Editing a nanobody against a PEP-CTERM protein

The target is a PEP-CTERM sorting domain-containing protein from Inhella. The binding site spans several of its strands and the neighbouring loops.

Target sequence: MIQTFRRHVAGLFAALSLAAAGTASAAPVLGAQLYWQGGDVTIEVQATSAGFTSELRLFNPNATSTFIAYNAPNGNPVGTTVTLNTAWLDTLYNVGDELKFGIYVTNTGNTFYLGSAARNADGVIHGTIDNTARAGWLRVGFEDLYGGGDRDYDDNVFDFRGSVRTTAQVSEPAALALVGLALVGAGFARRRGQRA

Starting nanobody: QVQLQESGGGLVQAGGSLRLSCAASGSVSSINGMGWYRQAPGKQRELVAVIPGRGINYADSVKGRFTISRDNAKNTVYLQMDSLRPEDTAVYYCNAKNFVVIGEEYWGQGTQVTVSS

Predicted starting complex, target first:
């Protein structure tokens, strides 16, 4: 009885570890993306020491973009809050769609997108997401120099909460590979058990 | 809900000066930042200068030649353009941003600036 309970607890722990593996341990995550979950999204301007001033913008599916805020310190004050309400988001998005954020660097005219390097004209990742920097928030950081600069991703910082989640880009450690193999095995066992 | 009226464009010789004005009217209490963009034929619209809430920022191409200022009592932004060059030829657009109501970014009709060589 105790050994059976420990095996079920270990299985629960492995499933909980997988649920957390894409969100909990490695932060900040380069090239991560944000996805809408069907409600309001709140964005807060955070402190930086950046010399450039940039516009945080949402790049909409209809080829428009929406101004959100300027970065600190020369733009909006730290703590400035903008809410993308559900009614507005419903006009452009479905639940589960990506919210493609980026920065327009007013000094240089460059635009850099959150997400993969392929999105950016210089072929470099310019954004990160850190879900550990502030409880209940996703911290989005940008590098504002063409070619990537010093790659500390703190030139523009904005915190996100509400109906938004990240699918953090999974790194390639052996532990994640092992968890992936366990899920494939569980999936095959489930398929065999479900066949009549 | 915000209307922007530009003035002060025109034709000027290289090395000359112009001063653009943009007066905002309507629901002006919620305007966060004001500035100037320009678009030359066949090119994308680019920022020239902005007052983004606090501080002042310039595109690198105009820094040291152009000066932006704002009169908050009149809700008016100005662009003093000195040492003008033929490459400054463009339609100049006033822009205002509202952070209270999402999706509300306002543009003037534009004023033509032509710098002859």
């Amino acid at each position: 009885m105790i050994q059976t309970f420990r095996r079920h607890v270990a299985g629960l722990f492995a499933a909980l570890s997988l649920a957390a593996a894409g969100t909990a341990s490695a932060a900040p995550v380069l090239g991560a993306q944000l996805y809408w979950q069907g409600g309001d999204v709140t964005i807060e301007v955070q402190a930086t020491s950046a010399g450039f001033t940039s516009e945080l913008r949402l790049f909409n599916p209809n080829a428009t973009s929406t101004f959100i805020a300027y970065n600190a310190p020369n733009g909006n004050p730290v703590g400035t809050t903008v809410t993308l309400n559900t009614a507005w988001l419903d006009t452009l998005y479905n639940v589960g769609d990506e919210l493609k954020f980026g920065i327009y660097v007013t000094n240089t005219g460059n635009t850099f997108y959150l997400g993969s390097a392929a999105r950016n004209a210089d072929g470099v990742i310019h954004g990160t997401i850190d879900n550990t920097a502030r409880a209940g928030w996703l911290r989005v950081g940008f590098e504002d120099l063409y070619g990537g600069g010093d790659r500390d991703y703190d030139d523009n910082v904005f915190d996100f909460r509400g109906s938004v989640r990240t699918t953090a880009q999974v790194s390639e450690p052996a532990a994640l590979a092992l968890v992936g193999l366990a899920l494939v095995g569980a999936g095959f066992a489930r398929r065999r058990g479900q066949r009549a | 809900q915000v209307q922007l009226q530009e003035s002060g464009g025109g034709l000027v010789q290289a090395g000359g000066s112009l001063r653009l004005s943009c007066a905002a009217s309507g629901s002006v209490s919620s305007i966060n930042g004001m500035g100037w963009y320009r678009q030359a034929p066949g090119k994308q619209r680019e920022l020239v200068a902005v007052i983004p809430g606090r501080g002042i920022n310039y595109a690198d191409s105009v820094k040291g030649r152009f000066t932006i200022s704002r009169d908050n009592a009149k809700n008016t932004v100005y662009l003093q353009m000195d040492s003008l060059r033929p490459e400054d030829t463009a339609v100049y657009y006033c822009n205002a941003k509202n952070f209270v109501v999402i999706g509300e970014e306002y543009w003037g009709q534009g004023t033509q600036v032509t710098v002859s060589s």

Residues are numbered sequentially along each chain, not by an antibody scheme. All structures and outcomes here are a model's predictions, plausible but untested by experiment.

The site offers charged Glu55 and Arg57, aromatic Phe67, Tyr70 and Tyr104, nonpolar Val82 and Leu84, and loops at 73–77 and 106–108. Every edit is in the binder, and each mutant is made from and compared with the template, the best design so far.

What do P52Y and K97R do together? Binder Pro52 rests on target Thr53, Tyr70 and Gly75. Binder Lys97 lies against target Phe67, Tyr70 and Glu55, forming a salt bridge with the last, close to the like-charged Arg57.

Result: The mutant is a far poorer predicted binder, with no reliable placement on the target. Arginine keeps the charge, but both replacements are bulkier and either may crowd the interface.

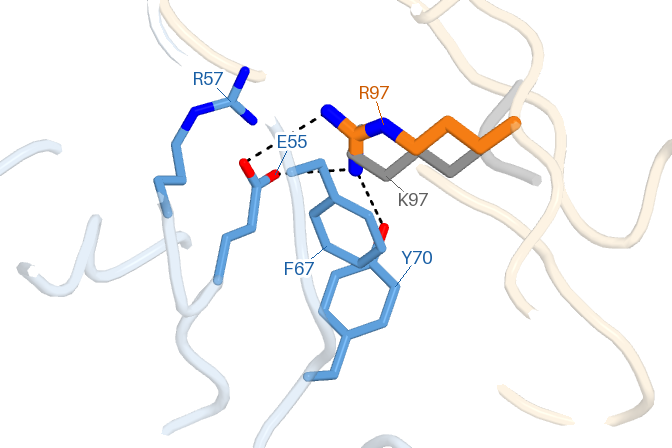
K97R near target Glu55, Arg57, Phe67 and Tyr70, with the old side chain gray, the new one orange and the target blue. Only one of the repeated predictions is pictured each time, with dashes for its possible hydrogen bonds; the text counts only contacts that most of the models share.

How does G33R with P52G fare? Binder Gly33 only grazes target Tyr70, which Pro52 also contacts.

Result: It ranks far worse, and the model cannot settle on a complex. Arginine may lack room, or glycine may leave CDR2 too loose.

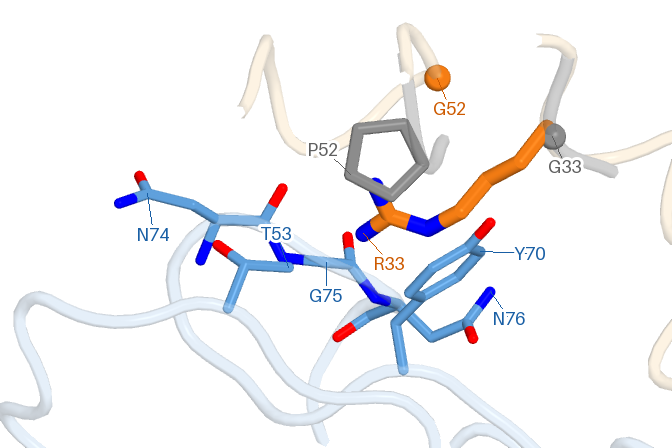
P52G and G33R, overlaid on the template's pose, near target Thr53, Tyr70 and Asn76.

What about V50F with I102M? Binder Val50 sits against target Tyr70, and Ile102 in CDR3 against target Val82, Leu84 and Trp88.

Result: The pair comes out far behind in the prediction, without a dependable binding mode. Both edits stay nonpolar, so shape is the likelier problem.

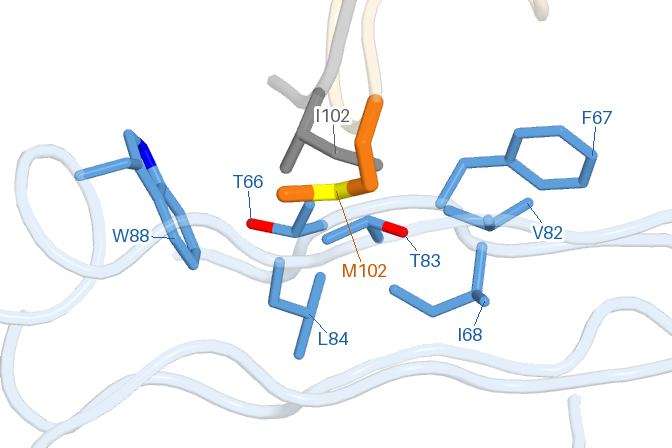
I102M near target Val82, Leu84 and Trp88.

What follows from E105Y? Binder Glu105 forms a salt bridge with target Arg57, although target Glu55 is also close.

Result: This mutant ranks much worse and has no trustworthy placement. Tyrosine cannot supply the negative charge, which suggests that pairing with target Arg57 outweighs any repulsion from Glu55.

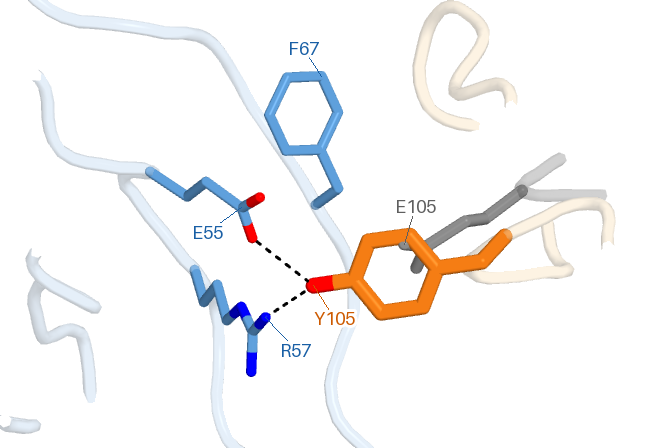
E105Y near target Glu55, Arg57 and Phe67.

How does N57F compare? Binder Asn57 touches target Thr53 and hydrogen-bonds to Thr106 and Asn107.

Result: It is a poorer predicted binder. The ring contacts target Thr53, Tyr70 and Asn74 but cannot make those hydrogen bonds. Binder Asp60 also loses its backbone bond to target Asn107, while Leu47 and Pro52 lose packing on target Tyr104 and Thr53 respectively. The asparagine probably anchors this edge of the interface.

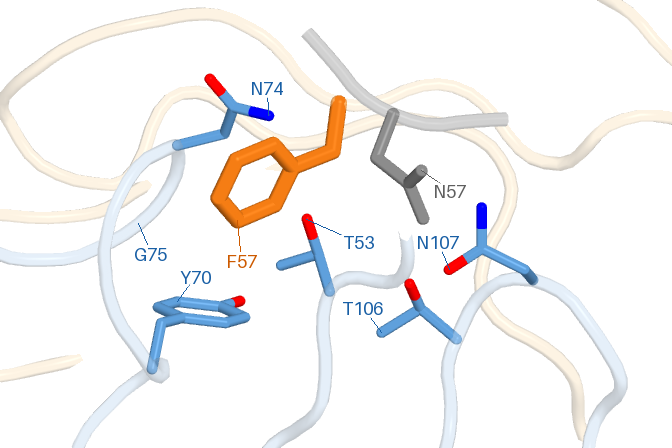
N57F near target Thr53, Tyr70, Thr106 and Asn107.

What does P52Y do alone, replacing the proline that meets target Thr53, Tyr70 and Gly75?

Result: The prediction puts it far behind, with no clear bound arrangement. A broad, rigid ring seems not to fit here. This edit could account for the first mutant's outcome, so K97R cannot be judged.

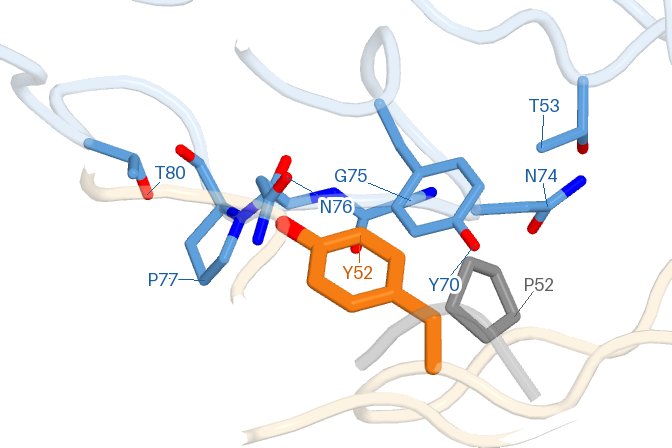
P52Y, overlaid on the template's pose, near target Thr53, Tyr70 and Gly75.

How do I102M and E105I combine? The original binder residues contact the target's Val82, Leu84 and Trp88 patch and its Arg57, respectively.

Result: The mutant ranks far worse, and its placement is uncertain. Losing the acid is again a plausible cause, though methionine may contribute.

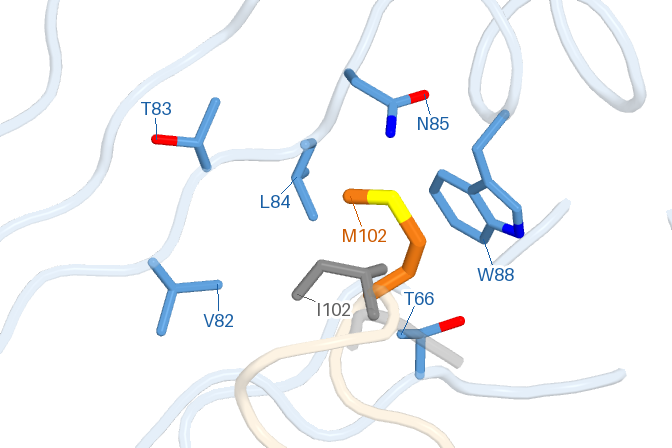
I102M near target Thr66, Val82, Leu84 and Trp88.

What happens with R54D, a charge reversal at a binder residue lying against target Pro77?

Result: It ranks about the same, and the template stays. Aspartate makes no lasting contact, so the arginine's packing apparently adds little here.

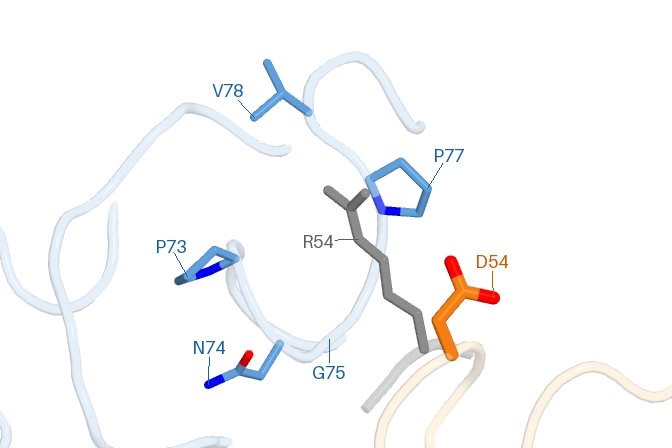
R54D near target Asn74, Gly75 and Pro77.

What about G53Q with F99M? Binder Gly53 just brushes target Gly75, and Phe99 just brushes target Val82.

Result: This is a better predicted binder and becomes the template. Gln53 hydrogen-bonds to target Asn76 and rests on Pro77, while Met99 has no consistent contact. Binder Arg54 gains a backbone bond to target Gly75 and Asp60 packs against target Asn107, although Pro52 leaves target Thr53. A closer fit to the target's 73–77 loop may explain the gain, but neither edit is tested alone.

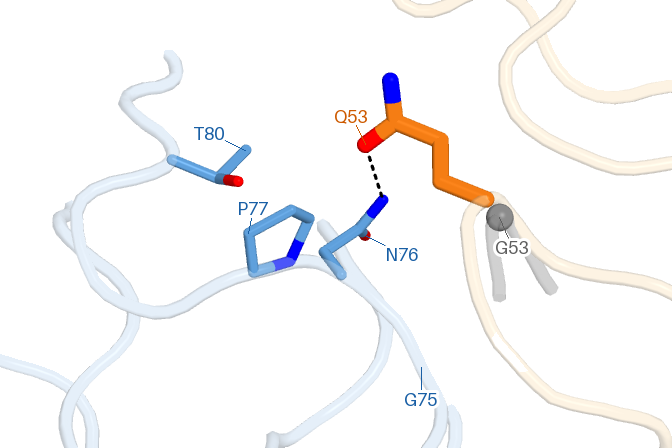
G53Q near target Gly75, Asn76 and Pro77.

How does Q53H with G55Q fare? Binder Gln53 engages target Asn76 and Pro77, and Gly55 lightly touches target Asn74.

Result: It comes out behind in the prediction. Gln55 gains packing and a backbone bond with target Asn74, but His53 merely skims Gly75. The contacts lost may be worth more than those gained.

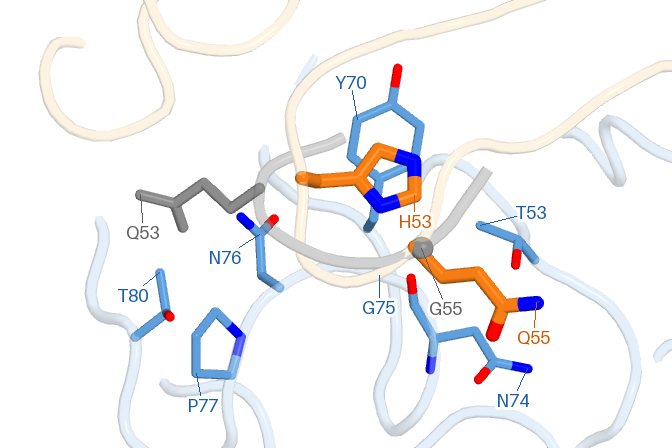
Q53H and G55Q near target Asn74, Asn76 and Pro77.

What do N32Y and K97W do? Binder Asn32 hydrogen-bonds to target Asn76, and Lys97 pairs with target Glu55 beside Phe67 and Tyr70.

Result: The mutant ranks far worse, with no convincing complex. Large rings replace two polar partners, so crowding or lost bonds could be responsible.

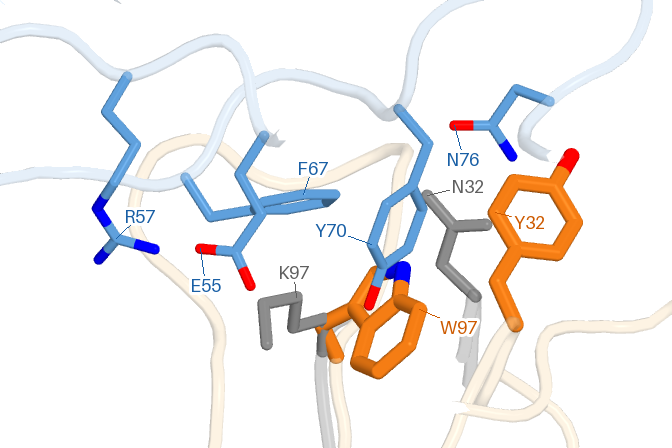
K97W and N32Y, overlaid on the template's pose, near target Glu55, Tyr70 and Asn76.

How does V28I with I102P compare? Binder Val28 has no regular target contact, while Ile102 covers target Val82, Leu84 and Trp88.

Result: The pair comes out ahead in the prediction, and both edits join the template. Ile28 stays off the target, Pro102 only grazes target Thr66 and Trp88, and binder Glu105 now rests on target Phe67. These contacts do not readily explain the gain. Proline might steady CDR3, but its effect is not isolated.

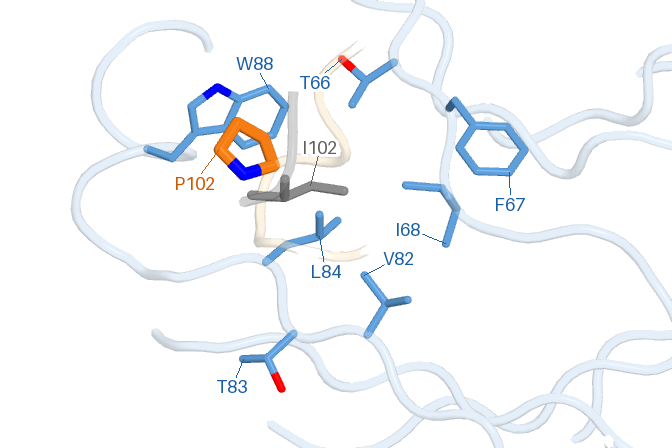
I102P near target Thr66, Val82, Leu84 and Trp88.

What about V50W with K97I? Both original binder residues touch target Tyr70, and Lys97 also bridges to target Glu55.

Result: It is a much poorer predicted binder that the model cannot place with confidence. Isoleucine removes the positive charge, and tryptophan may be too large for valine's space.

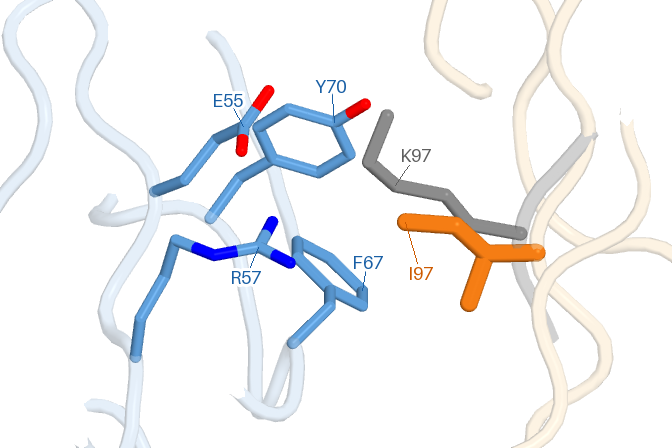
K97I, overlaid on the template's pose, near target Glu55, Phe67 and Tyr70.

What follows from N32S with Y58I? Binder Asn32 bonds to target Asn76, and Tyr58 makes faint contact with target Thr106 and Asn107.

Result: The mutant ranks worse. Neither new residue keeps a stable contact, although binder Met99 now meets target Asn76. Serine may be too short to preserve the hydrogen bond, and losing the tyrosine could also matter.

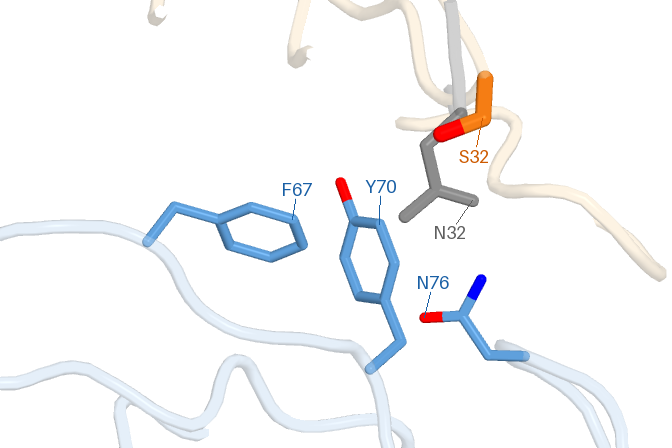
N32S near target Phe67, Tyr70 and Asn76.

What does A59S do, at a binder position that scarcely reaches target Thr106 and Asn107?

Result: The ranking is essentially unchanged, and the edit is not kept. Serine makes the same faint contacts, its hydroxyl apparently finding no partner.

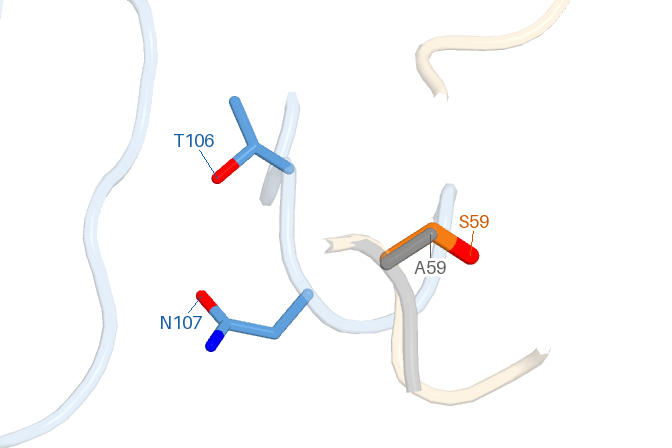
A59S near target Thr106 and Asn107.

How do V50I and P102K combine? Binder Val50 contacts target Tyr70, and Pro102 skims target Thr66 and Trp88.

Result: They come out far behind in the prediction. Lys102 lies on target Trp88, but Ile50 hardly reaches Tyr70, and binder Leu47 loses its packing on target Tyr104. A charge may suit the nonpolar patch poorly, or the larger residue at 50 may shift the binder.

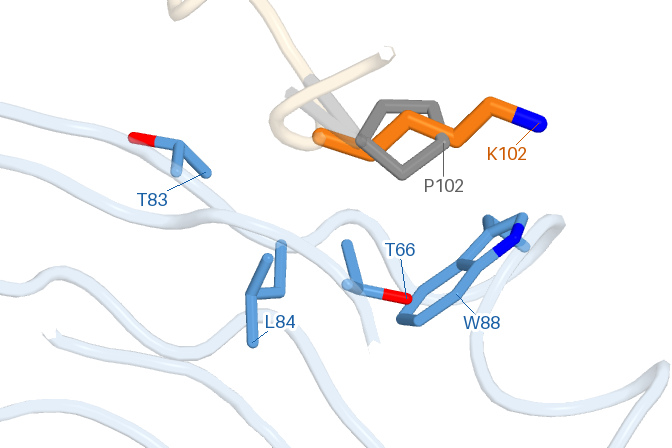
P102K near target Thr66, Leu84 and Trp88.

What about K97Y with G103V? Binder Lys97 pairs with target Glu55, and Gly103 lightly touches target Thr66 and Phe67.

Result: This mutant ranks far worse and lacks a reliable placement. Tyrosine cannot form the salt bridge, and valine may crowd or strain CDR3.

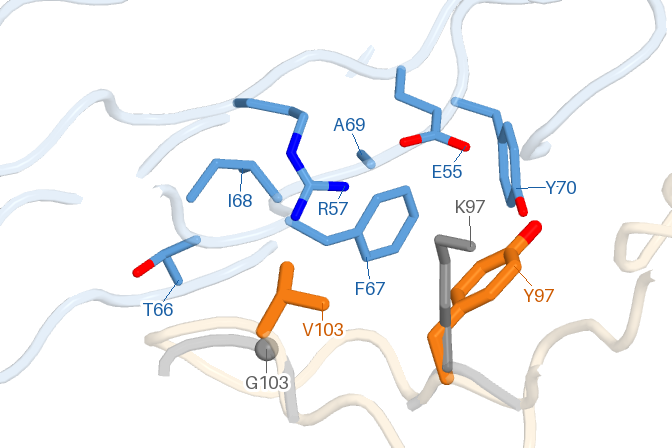
K97Y and G103V, overlaid on the template's pose, near target Glu55, Thr66, Phe67 and Tyr70.

What happens with P52M? In this template, binder Pro52 contacts target Tyr70 and Gly75.

Result: It is a better predicted binder and becomes the template. Met52 keeps both contacts and adds target Thr53 and Asn74. Binder Arg54 now packs against target Gly75 and Gly55 gains a backbone bond to target Asn74, though Val50 loses its packing on target Tyr70. A slender, flexible chain can probably follow this surface where a tyrosine ring cannot.

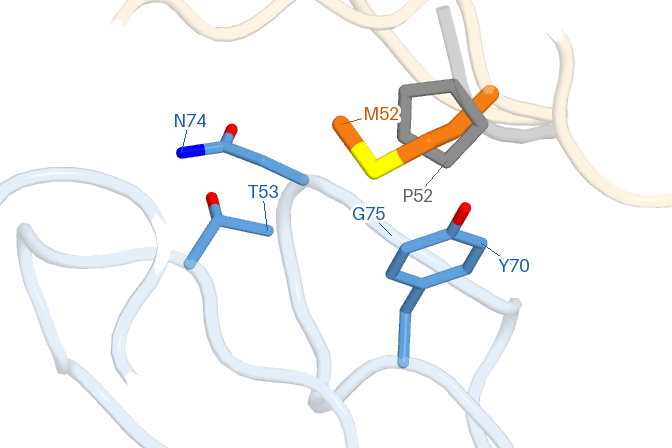
P52M near target Thr53, Tyr70, Asn74 and Gly75.

This mutant is the best design overall, carrying V28I, P52M, G53Q, F99M and I102P. It ranks far better than the start, and its interface is predicted with confidence. In this complex, binder Pro102 rests on target Val82 and Leu84, and Gln53 keeps its contact with target Pro77 but not its bond to Asn76.

Final nanobody: QVQLQESGGGLVQAGGSLRLSCAASGSISSINGMGWYRQAPGKQRELVAVIMQRGINYADSVKGRFTISRDNAKNTVYLQMDSLRPEDTAVYYCNAKNMVVPGEEYWGQGTQVTVSS

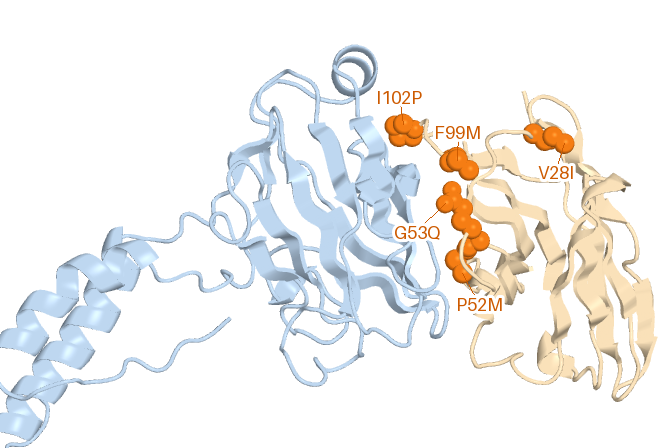
The final complex, with the target pale blue, the binder pale orange and side chains that differ from the start as orange spheres.

The predictions favor a binder that answers both target charges, with Lys97 facing target Glu55 and Glu105 facing target Arg57, although lysine is only ever changed alongside another edit. They favor short amides for hydrogen bonding, with binder Asn57 at target Thr106 and Asn107 and, less certainly, Asn32 at target Asn76. Framework Tyr37 and Leu47, never edited, support the interface at target Glu55 and Tyr104.

Against target Tyr70 and the 73–77 loop, the predictions favor flexible methionine at binder position 52, with backbone bonds from 54 and 55. Glutamine at 53 and compact, nonpolar proline at 102 also appear suitable, though each arrives in a pair. They argue against tyrosine at 52 or 105 and phenylalanine at 57. On the weaker evidence of paired edits, they also discourage enlarging Val50, removing the charge at 97, or placing methionine or lysine at 102.